# Phage shock protein A and a helical minibinder: mutants of the interface

The target is phage shock protein A, a bacterial protein.

Target sequence: MTLKLKLDKAGKSRVDLLARVKLSHDKLKDLRERKASLEARALEALSKNVNPSLINEVAEEIARLENLITAEEQVLSNLEVSRDGVEKSSYSDSAAYRSV

Starting design of the binder, 82 residues: SEEEEMEKKLRALMKKMLKMMEEAIKKGEKEKAAEEMMKLIAEAAKKPGVITIDNAIILRVIVKGFLKDPEQAVEIIKKLLQ

The two are predicted to dock like this:
Amino acid sequence: MTLKLKLDKAGKSRVDLLARVKLSHDKLKDLRERKASLEARALEALSKNVNPSLINEVAEEIARLENLITAEEQVLSNLEVSRDGVEKSSYSDSAAYRSV
Amino acid sequence: SEEEEMEKKLRALMKKMLKMMEEAIKKGEKEKAAEEMMKLIAEAAKKPGVITIDNAIILRVIVKGFLKDPEQAVEIIKKLLQ
Repeated sequence: MTLKLKLDKAGKSRVDLLARVKLSHDKLKDLRERKASLEARALEALSKNVNPSLINEVAEEIARLENLITAEEQVLSNLEVSRDGVEKSSYSDSAAYRSV
Repeated sequence: SEEEEMEKKLRALMKKMLKMMEEAIKKGEKEKAAEEMMKLIAEAAKKPGVITIDNAIILRVIVKGFLKDPEQAVEIIKKLLQ
């Protein structure tokens, strides 16, 4: 395996890790926005005295979103630890890789 | 029964929240009161047999609504206590 091929693999692995961090961050943003939307709908339903079973259904969906957010926060935390470890390795090819 | 005792505890929590909301409106301290109410809900949710997860979620939704429209949140709590 040539030196160039080894450097290409290391650079690609770092790019893949950074992409996974961004994807996880975007997923958390989406989940949090969906939760906020359901919370606003629940508040509106409460103010209008709508069916209690509908309010309970919305509360259950909020609970499911809270669980998904907690799980994804752990995924992101693990990815950030891995990213920080790669950043300490001082790879010089990261700027060249961004042009691809 | 355990259900009757849980309902009494939920009603006591809601009455305490109502009092905190009304005082906060008078003093103009809605952000401080919201923070304290969130803490009360979290502590109640940690104790077995006090409130359900769904009830805790609904109470937190009302506290968030209190920040935007304090008088509406007061009316919602009053209706739930009827």

Every structure and every verdict on binding below is computed, read from modelled complexes and the scores of their interfaces; none was measured in a laboratory.

## p.Ile62Phe

Does p.Ile62Phe, made on the starting design, confer improved recognition of the target?

Prediction: No, recognition worsens, and by a large margin. The starting design remains the best design so far. Binder Ile62, on helix 3, rests against target Leu46. With phenylalanine there, the model no longer places the binder with confidence, so no new contact can be trusted. Both side chains are hydrophobic, so the larger aromatic ring may simply be too big for this spot.

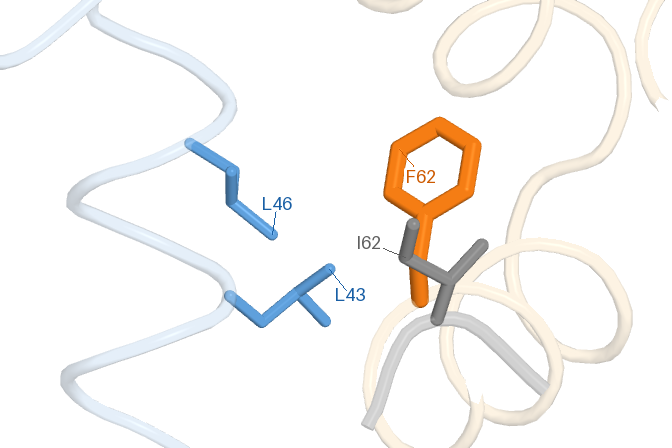
Close-up of p.Ile62Phe, with the old side chain gray, the new one orange and target residues Leu43 and Leu46 blue. Only one of the repeated predictions is pictured each time, with dashes for its possible hydrogen bonds; only those that persist from model to model count as bonds in the text.

## p.Arg60His

Is the p.Arg60His variant predicted to bind the target more strongly?

Prediction: No, it appears to bind far more weakly, and the replacement is dropped. Binder Arg60, on helix 3, forms a salt bridge with target Glu66. The mutant has no reliable predicted placement. Histidine is shorter than arginine and mostly uncharged at neutral pH, so it is probably a poor partner for the acidic Glu66.

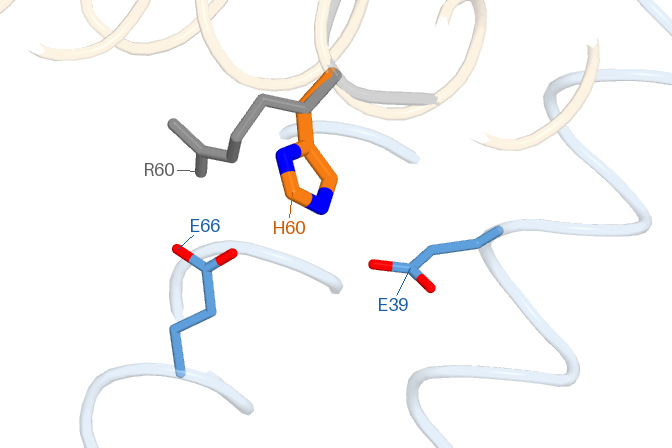
Close-up of p.Arg60His, laid onto the earlier design's pose, with target residues Glu39 and Glu66.

## p.Asp54Glu + p.Arg60Met

Would p.Asp54Glu and p.Arg60Met together strengthen how the binder grips the target?

Prediction: No, the pair weakens the grip severely, and the best design so far is unchanged. Binder Asp54, on helix 3, touches target Ala59 but sits near target Glu60, which is also negative. Glutamate keeps that unfavorable charge. Methionine, being neutral, cannot keep the salt bridge from position 60 to target Glu66. The model finds no dependable pose, and the two effects cannot be separated here.

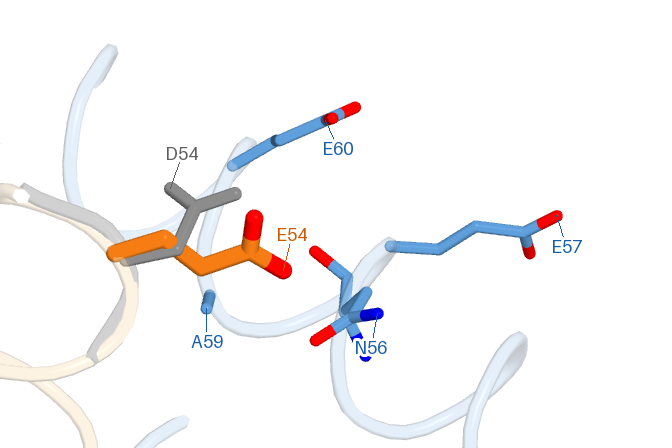
Close-up of p.Asp54Glu, laid onto the earlier design's pose, with target residues Asn56, Glu57, Ala59 and Glu60.

## p.Lys64Trp

Does p.Lys64Trp confer improved recognition of the target?

Prediction: No, recognition worsens, though the binder is still placed on the target. The replacement is not kept. Binder Lys64, on helix 3, lies against target Glu39 and forms a salt bridge with it, despite having the positive Lys35 of the target nearby. Tryptophan still lies against Glu39 but carries no charge. Loss of the salt bridge is the likely cost.

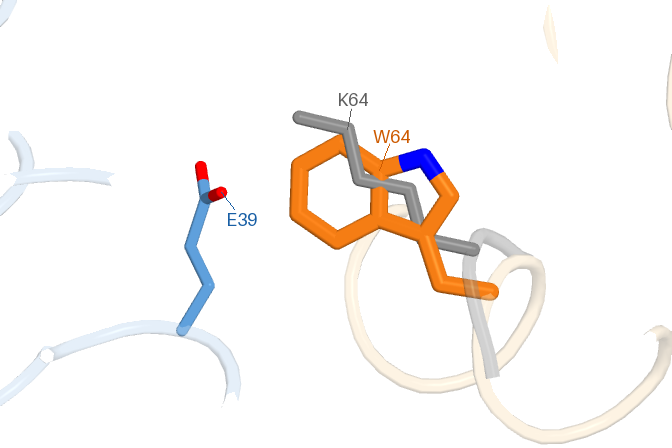
Close-up of p.Lys64Trp, with target residue Glu39.

## p.Lys9Arg

Is the p.Lys9Arg variant predicted to bind the target more strongly?

Prediction: No, it appears comparable, and the best design so far stands. Binder residue 9 is on helix 1 and has no lasting contact with the target, either as lysine or as arginine. The replacement also preserves the positive charge, so a neutral result is unsurprising.

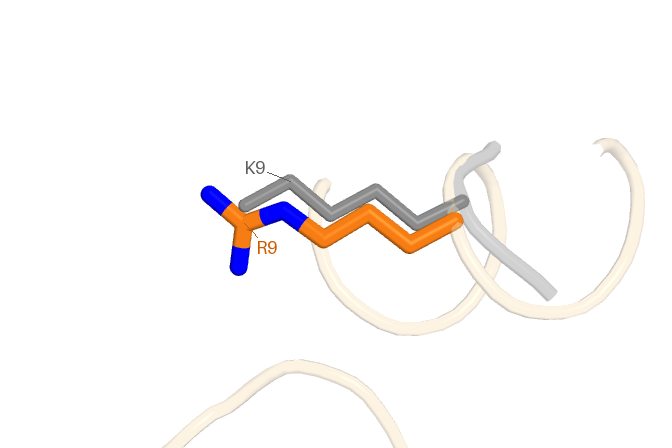
Close-up of p.Lys9Arg, where no target residue is close enough to be drawn.

## p.Val61Ile

Would p.Val61Ile strengthen how the binder grips the target?

Prediction: No, binding stays roughly where it was, and valine is retained. Binder Val61, on helix 3, nestles against target Glu39 and Leu43. Isoleucine, one carbon larger, keeps both neighbors and adds target Ala42. The position seems to tolerate this slightly larger hydrophobic side chain, but the extra contact brings no clear predicted gain.

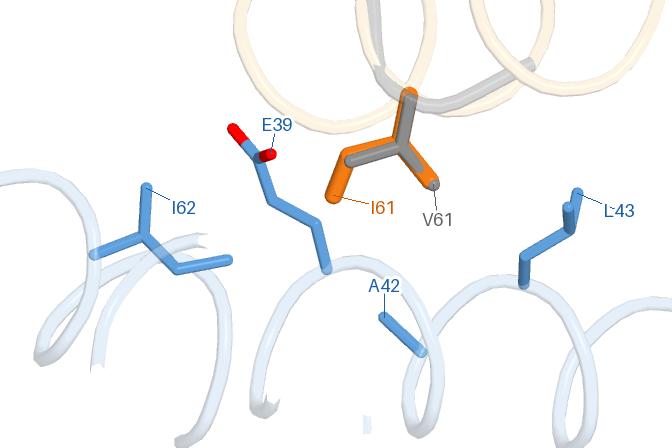
Close-up of p.Val61Ile, with target residues Glu39, Ala42, Leu43 and Ile62.

## p.Ile57His + p.Val61Leu

Do p.Ile57His and p.Val61Leu together confer improved recognition of the target?

Prediction: No, recognition worsens greatly, and neither replacement is carried forward. Binder Ile57, on helix 3, contacts target Ala59, Ile62 and Ala63, while binder Val61 contacts target Glu39 and Leu43. The mutant loses its confident placement. Histidine is a polar choice for the largely hydrophobic surroundings of position 57, which may contribute, but the pair does not show how much leucine at position 61 matters.

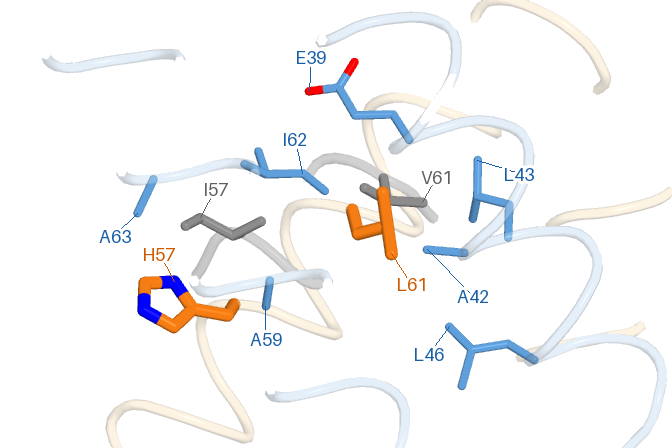
Close-up of p.Ile57His and p.Val61Leu, with target residues Glu39, Ala42, Leu43, Leu46, Ala59, Ile62 and Ala63.

## p.Arg60Leu + p.Lys79Arg

Is the variant with p.Arg60Leu and p.Lys79Arg predicted to bind the target more strongly?

Prediction: No, it appears to bind far more weakly, and the best design so far keeps both original residues. Binder Arg60 again gives up its salt bridge with target Glu66, this time to an uncharged leucine. Binder Lys79, on helix 4, makes only slight contact with target Ser47, and arginine preserves its charge. No trustworthy pose emerges. The lost charge at position 60 is a plausible cause, though the pair does not prove it.

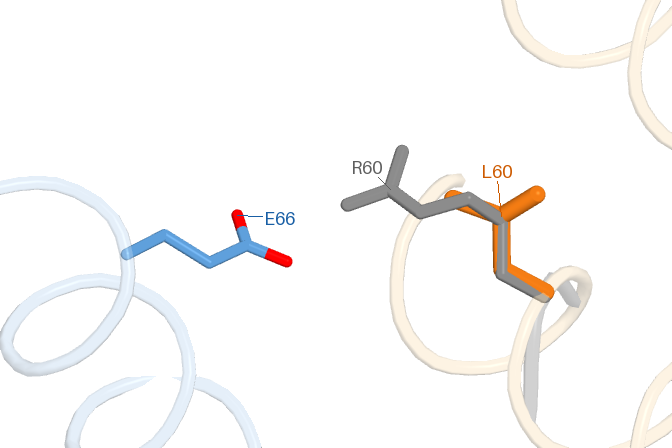
Close-up of p.Arg60Leu, laid onto the earlier design's pose, with target residue Glu66.

## p.Lys64Ile + p.Gln72Asn

Would p.Lys64Ile and p.Gln72Asn together strengthen how the binder grips the target?

Prediction: No, the grip weakens by a large margin, and both replacements are set aside. Isoleucine cannot maintain the salt bridge between binder Lys64 and target Glu39. Binder Gln72, on helix 4, touches target Ser47, and asparagine is a shorter version of the same polar side chain. The model has no confidence in the resulting pose, and the blame cannot be divided between the two.

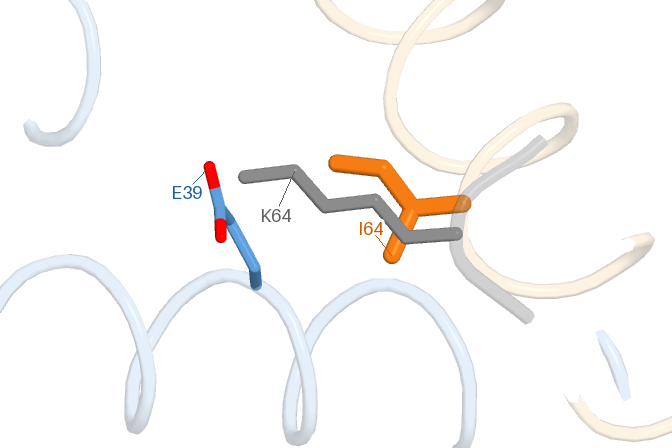
Close-up of p.Lys64Ile, with target residue Glu39.

## p.Val61Asn

Does p.Val61Asn confer improved recognition of the target?

Prediction: No, recognition worsens greatly, and valine stays. Binder Val61 sits against target Glu39 and the hydrophobic Leu43. Asparagine is similar in size but polar, and with it the predicted placement becomes unreliable. A polar group beside Leu43 is probably unwelcome, which agrees with the tolerance of isoleucine at this position.

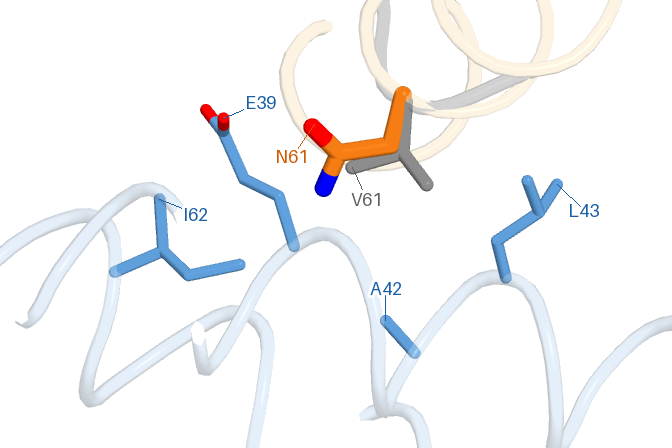
Close-up of p.Val61Asn, laid onto the earlier design's pose, with target residues Glu39, Ala42, Leu43 and Ile62.

## p.Ile57Trp

Is the p.Ile57Trp variant predicted to bind the target more strongly?

Prediction: No, it appears to bind far more weakly, so isoleucine remains. Binder Ile57 fits against target Ala59, Ile62 and Ala63. Once tryptophan takes its place, no pose can be relied on. Tryptophan is much bulkier, and there may not be room for it here.

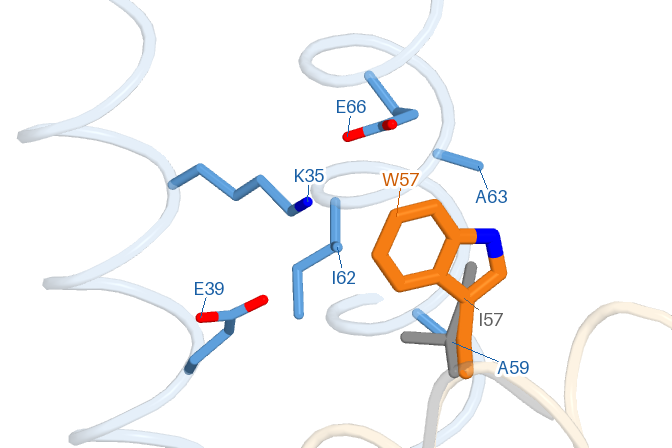
Close-up of p.Ile57Trp, with target residues Lys35, Glu39, Ala59, Ile62, Ala63 and Glu66.

## p.Ile57Val + p.Lys79Arg

Would p.Ile57Val and p.Lys79Arg together strengthen how the binder grips the target?

Prediction: Yes, the pair strengthens binding, and this mutant becomes the best design so far, with both replacements carried forward. Val57 keeps all three of the target neighbors that Ile57 had: Ala59, Ile62 and Ala63. At position 79, where lysine had only slight contact with target Ser47, the arginine side chain hydrogen-bonds to the backbone of target Leu46 and lies against target Asn49. The new contacts at Arg79 may explain the gain, but the two replacements were not tested apart.

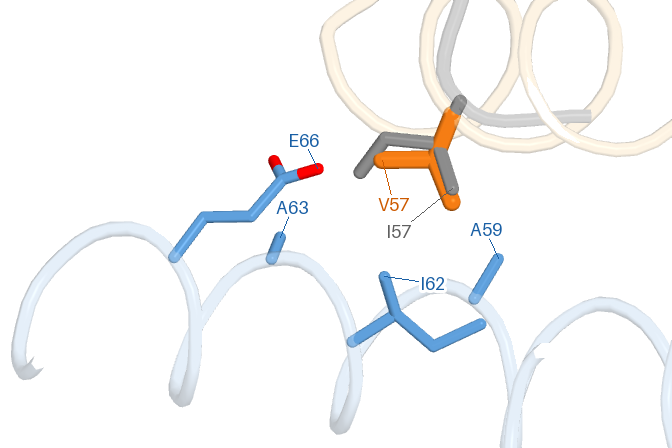
Close-up of p.Ile57Val, with target residues Ala59, Ile62, Ala63 and Glu66.

## p.Val57Trp + p.Ile58Leu

Do p.Val57Trp and p.Ile58Leu, made on the new best design, confer improved recognition of the target?

Prediction: No, recognition worsens greatly, and Val57 and Ile58 are kept. Binder Val57 contacts target Ala59, Ile62 and Ala63; its helix 3 neighbor Ile58 contacts target Leu46, Ile55 and Ala59. The mutant has no confident placement. Tryptophan at position 57 also fared badly by itself, so its bulk is a likely problem, while the effect of leucine at position 58 stays unknown.

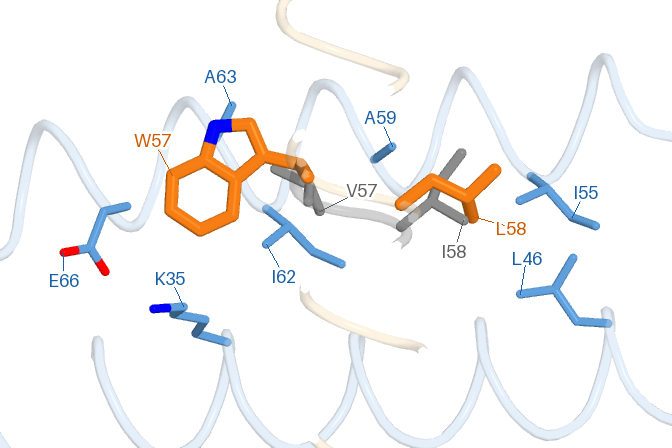
Close-up of p.Val57Trp and p.Ile58Leu, with target residues Lys35, Leu46, Ile55, Ala59, Ile62, Ala63 and Glu66.

## p.Ile58Ala

Is the p.Ile58Ala variant predicted to bind the target more strongly?

Prediction: No, it appears to bind far more weakly, and isoleucine is retained. Binder Ile58 reaches target Leu46, Ile55 and Ala59. Alanine is still hydrophobic but much smaller, and the model can no longer place the binder reliably. The missing bulk probably leaves these target residues poorly covered.

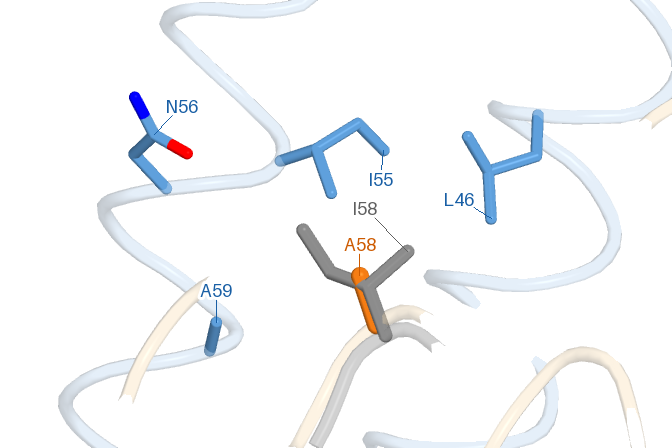
Close-up of p.Ile58Ala, with target residues Leu46, Ile55, Asn56 and Ala59.

## p.Val57Gln + p.Ile62Pro

Would p.Val57Gln and p.Ile62Pro together strengthen how the binder grips the target?

Prediction: No, they weaken the grip severely, and the best design so far is unchanged. Glutamine puts a polar side chain where Val57 meets target Ala59, Ile62 and Ala63. Proline replaces Ile62, which rests on target Leu46, and proline tends to disrupt helices. The pose is lost; either replacement could be responsible, and the pair cannot say which.

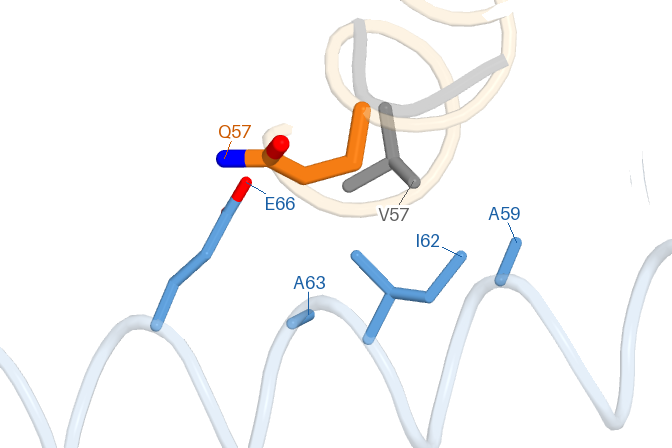
Close-up of p.Val57Gln, laid onto the earlier design's pose, with target residues Ala59, Ile62, Ala63 and Glu66.

## p.Asp54Val

Does p.Asp54Val confer improved recognition of the target?

Prediction: Yes, recognition improves, and the mutant becomes the best design so far, with Val54 added to Val57 and Arg79. Binder Asp54 touches target Ala59 and Glu60, with its negative charge close to that of Glu60. Val54 lies against target Asn56 and Glu60 instead. The contact with Ala59 goes, but so does the clash of like charges, which is the likely source of the gain.

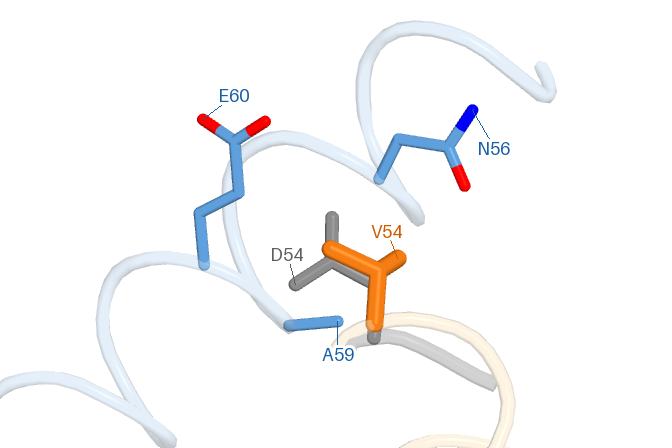
Close-up of p.Asp54Val, with target residues Asn56, Ala59 and Glu60.

## p.Ile58Trp + p.Gly65Ile

Is the variant with p.Ile58Trp and p.Gly65Ile predicted to bind the target more strongly?

Prediction: No, it appears to bind far more weakly, and neither replacement is kept. Trp58 still meets target Leu46 and Ile55 but loses Ala59. Binder residue 65, also on helix 3, goes from grazing target Leu43 as glycine to lying against it as isoleucine. Elsewhere, binder Val61 loses target Glu39 and Leu43, and binder Gln72 loses target Ser47. The added bulk may have shifted the binder, though which replacement is to blame remains open.

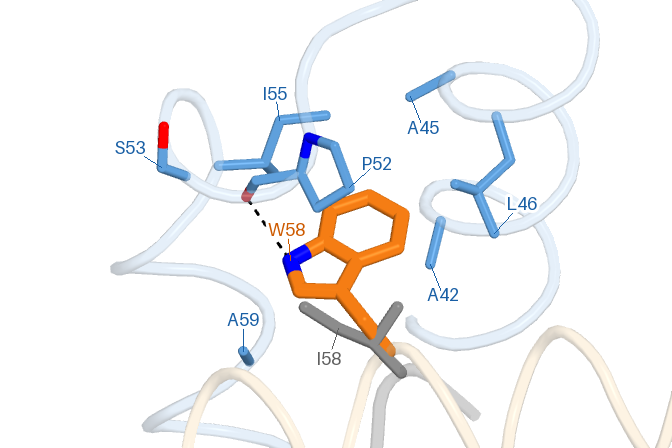
Close-up of p.Ile58Trp, with target residues Ala42, Ala45, Leu46, Pro52, Ser53, Ile55 and Ala59.

## The best design overall

The best design overall is the p.Asp54Val mutant, which carries p.Asp54Val, p.Ile57Val and p.Lys79Arg. It is predicted to be far better than the starting design, with a confidently modelled interface.

Final sequence: SEEEEMEKKLRALMKKMLKMMEEAIKKGEKEKAAEEMMKLIAEAAKKPGVITIVNAVILRVIVKGFLKDPEQAVEIIKRLLQ

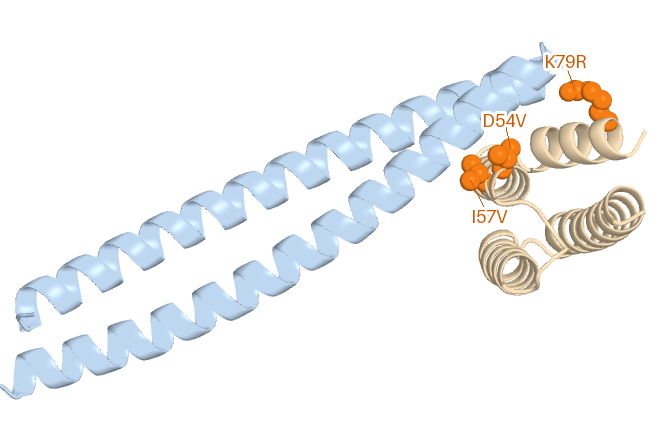
The whole final complex, with the target pale blue, the binder pale orange and the side chains that differ from the start shown as orange spheres.

## What this target wants from a binder

The predictions favor a helix 3 that offers compact hydrophobic side chains framed by well-placed positive charges. Position 57 suits valine or isoleucine against target Ala59, Ile62 and Ala63; tryptophan fails there even alone, and histidine and glutamine fail in pairs. Position 58 favors isoleucine over the smaller alanine, while leucine and tryptophan were tried only alongside other replacements. Position 61 accepts valine or isoleucine but not asparagine. Position 62 favors isoleucine near target Leu46, and phenylalanine is best avoided.

Charge matters as much. Arginine at position 60 answers target Glu66, and all three mutants lacking it do far worse, though only histidine was tested alone. Lysine at position 64 answers target Glu39; tryptophan is worse there, and isoleucine failed in a pair. At position 54, near target Glu60, the predictions favor uncharged valine over aspartate. Arginine at position 79 gains contacts with target Leu46 and Asn49, but its own share of the benefit is unproven.

The thing to avoid, then, is negative charge beside target Glu60, polar or oversized side chains against the hydrophobic patches, and the loss of either salt bridge.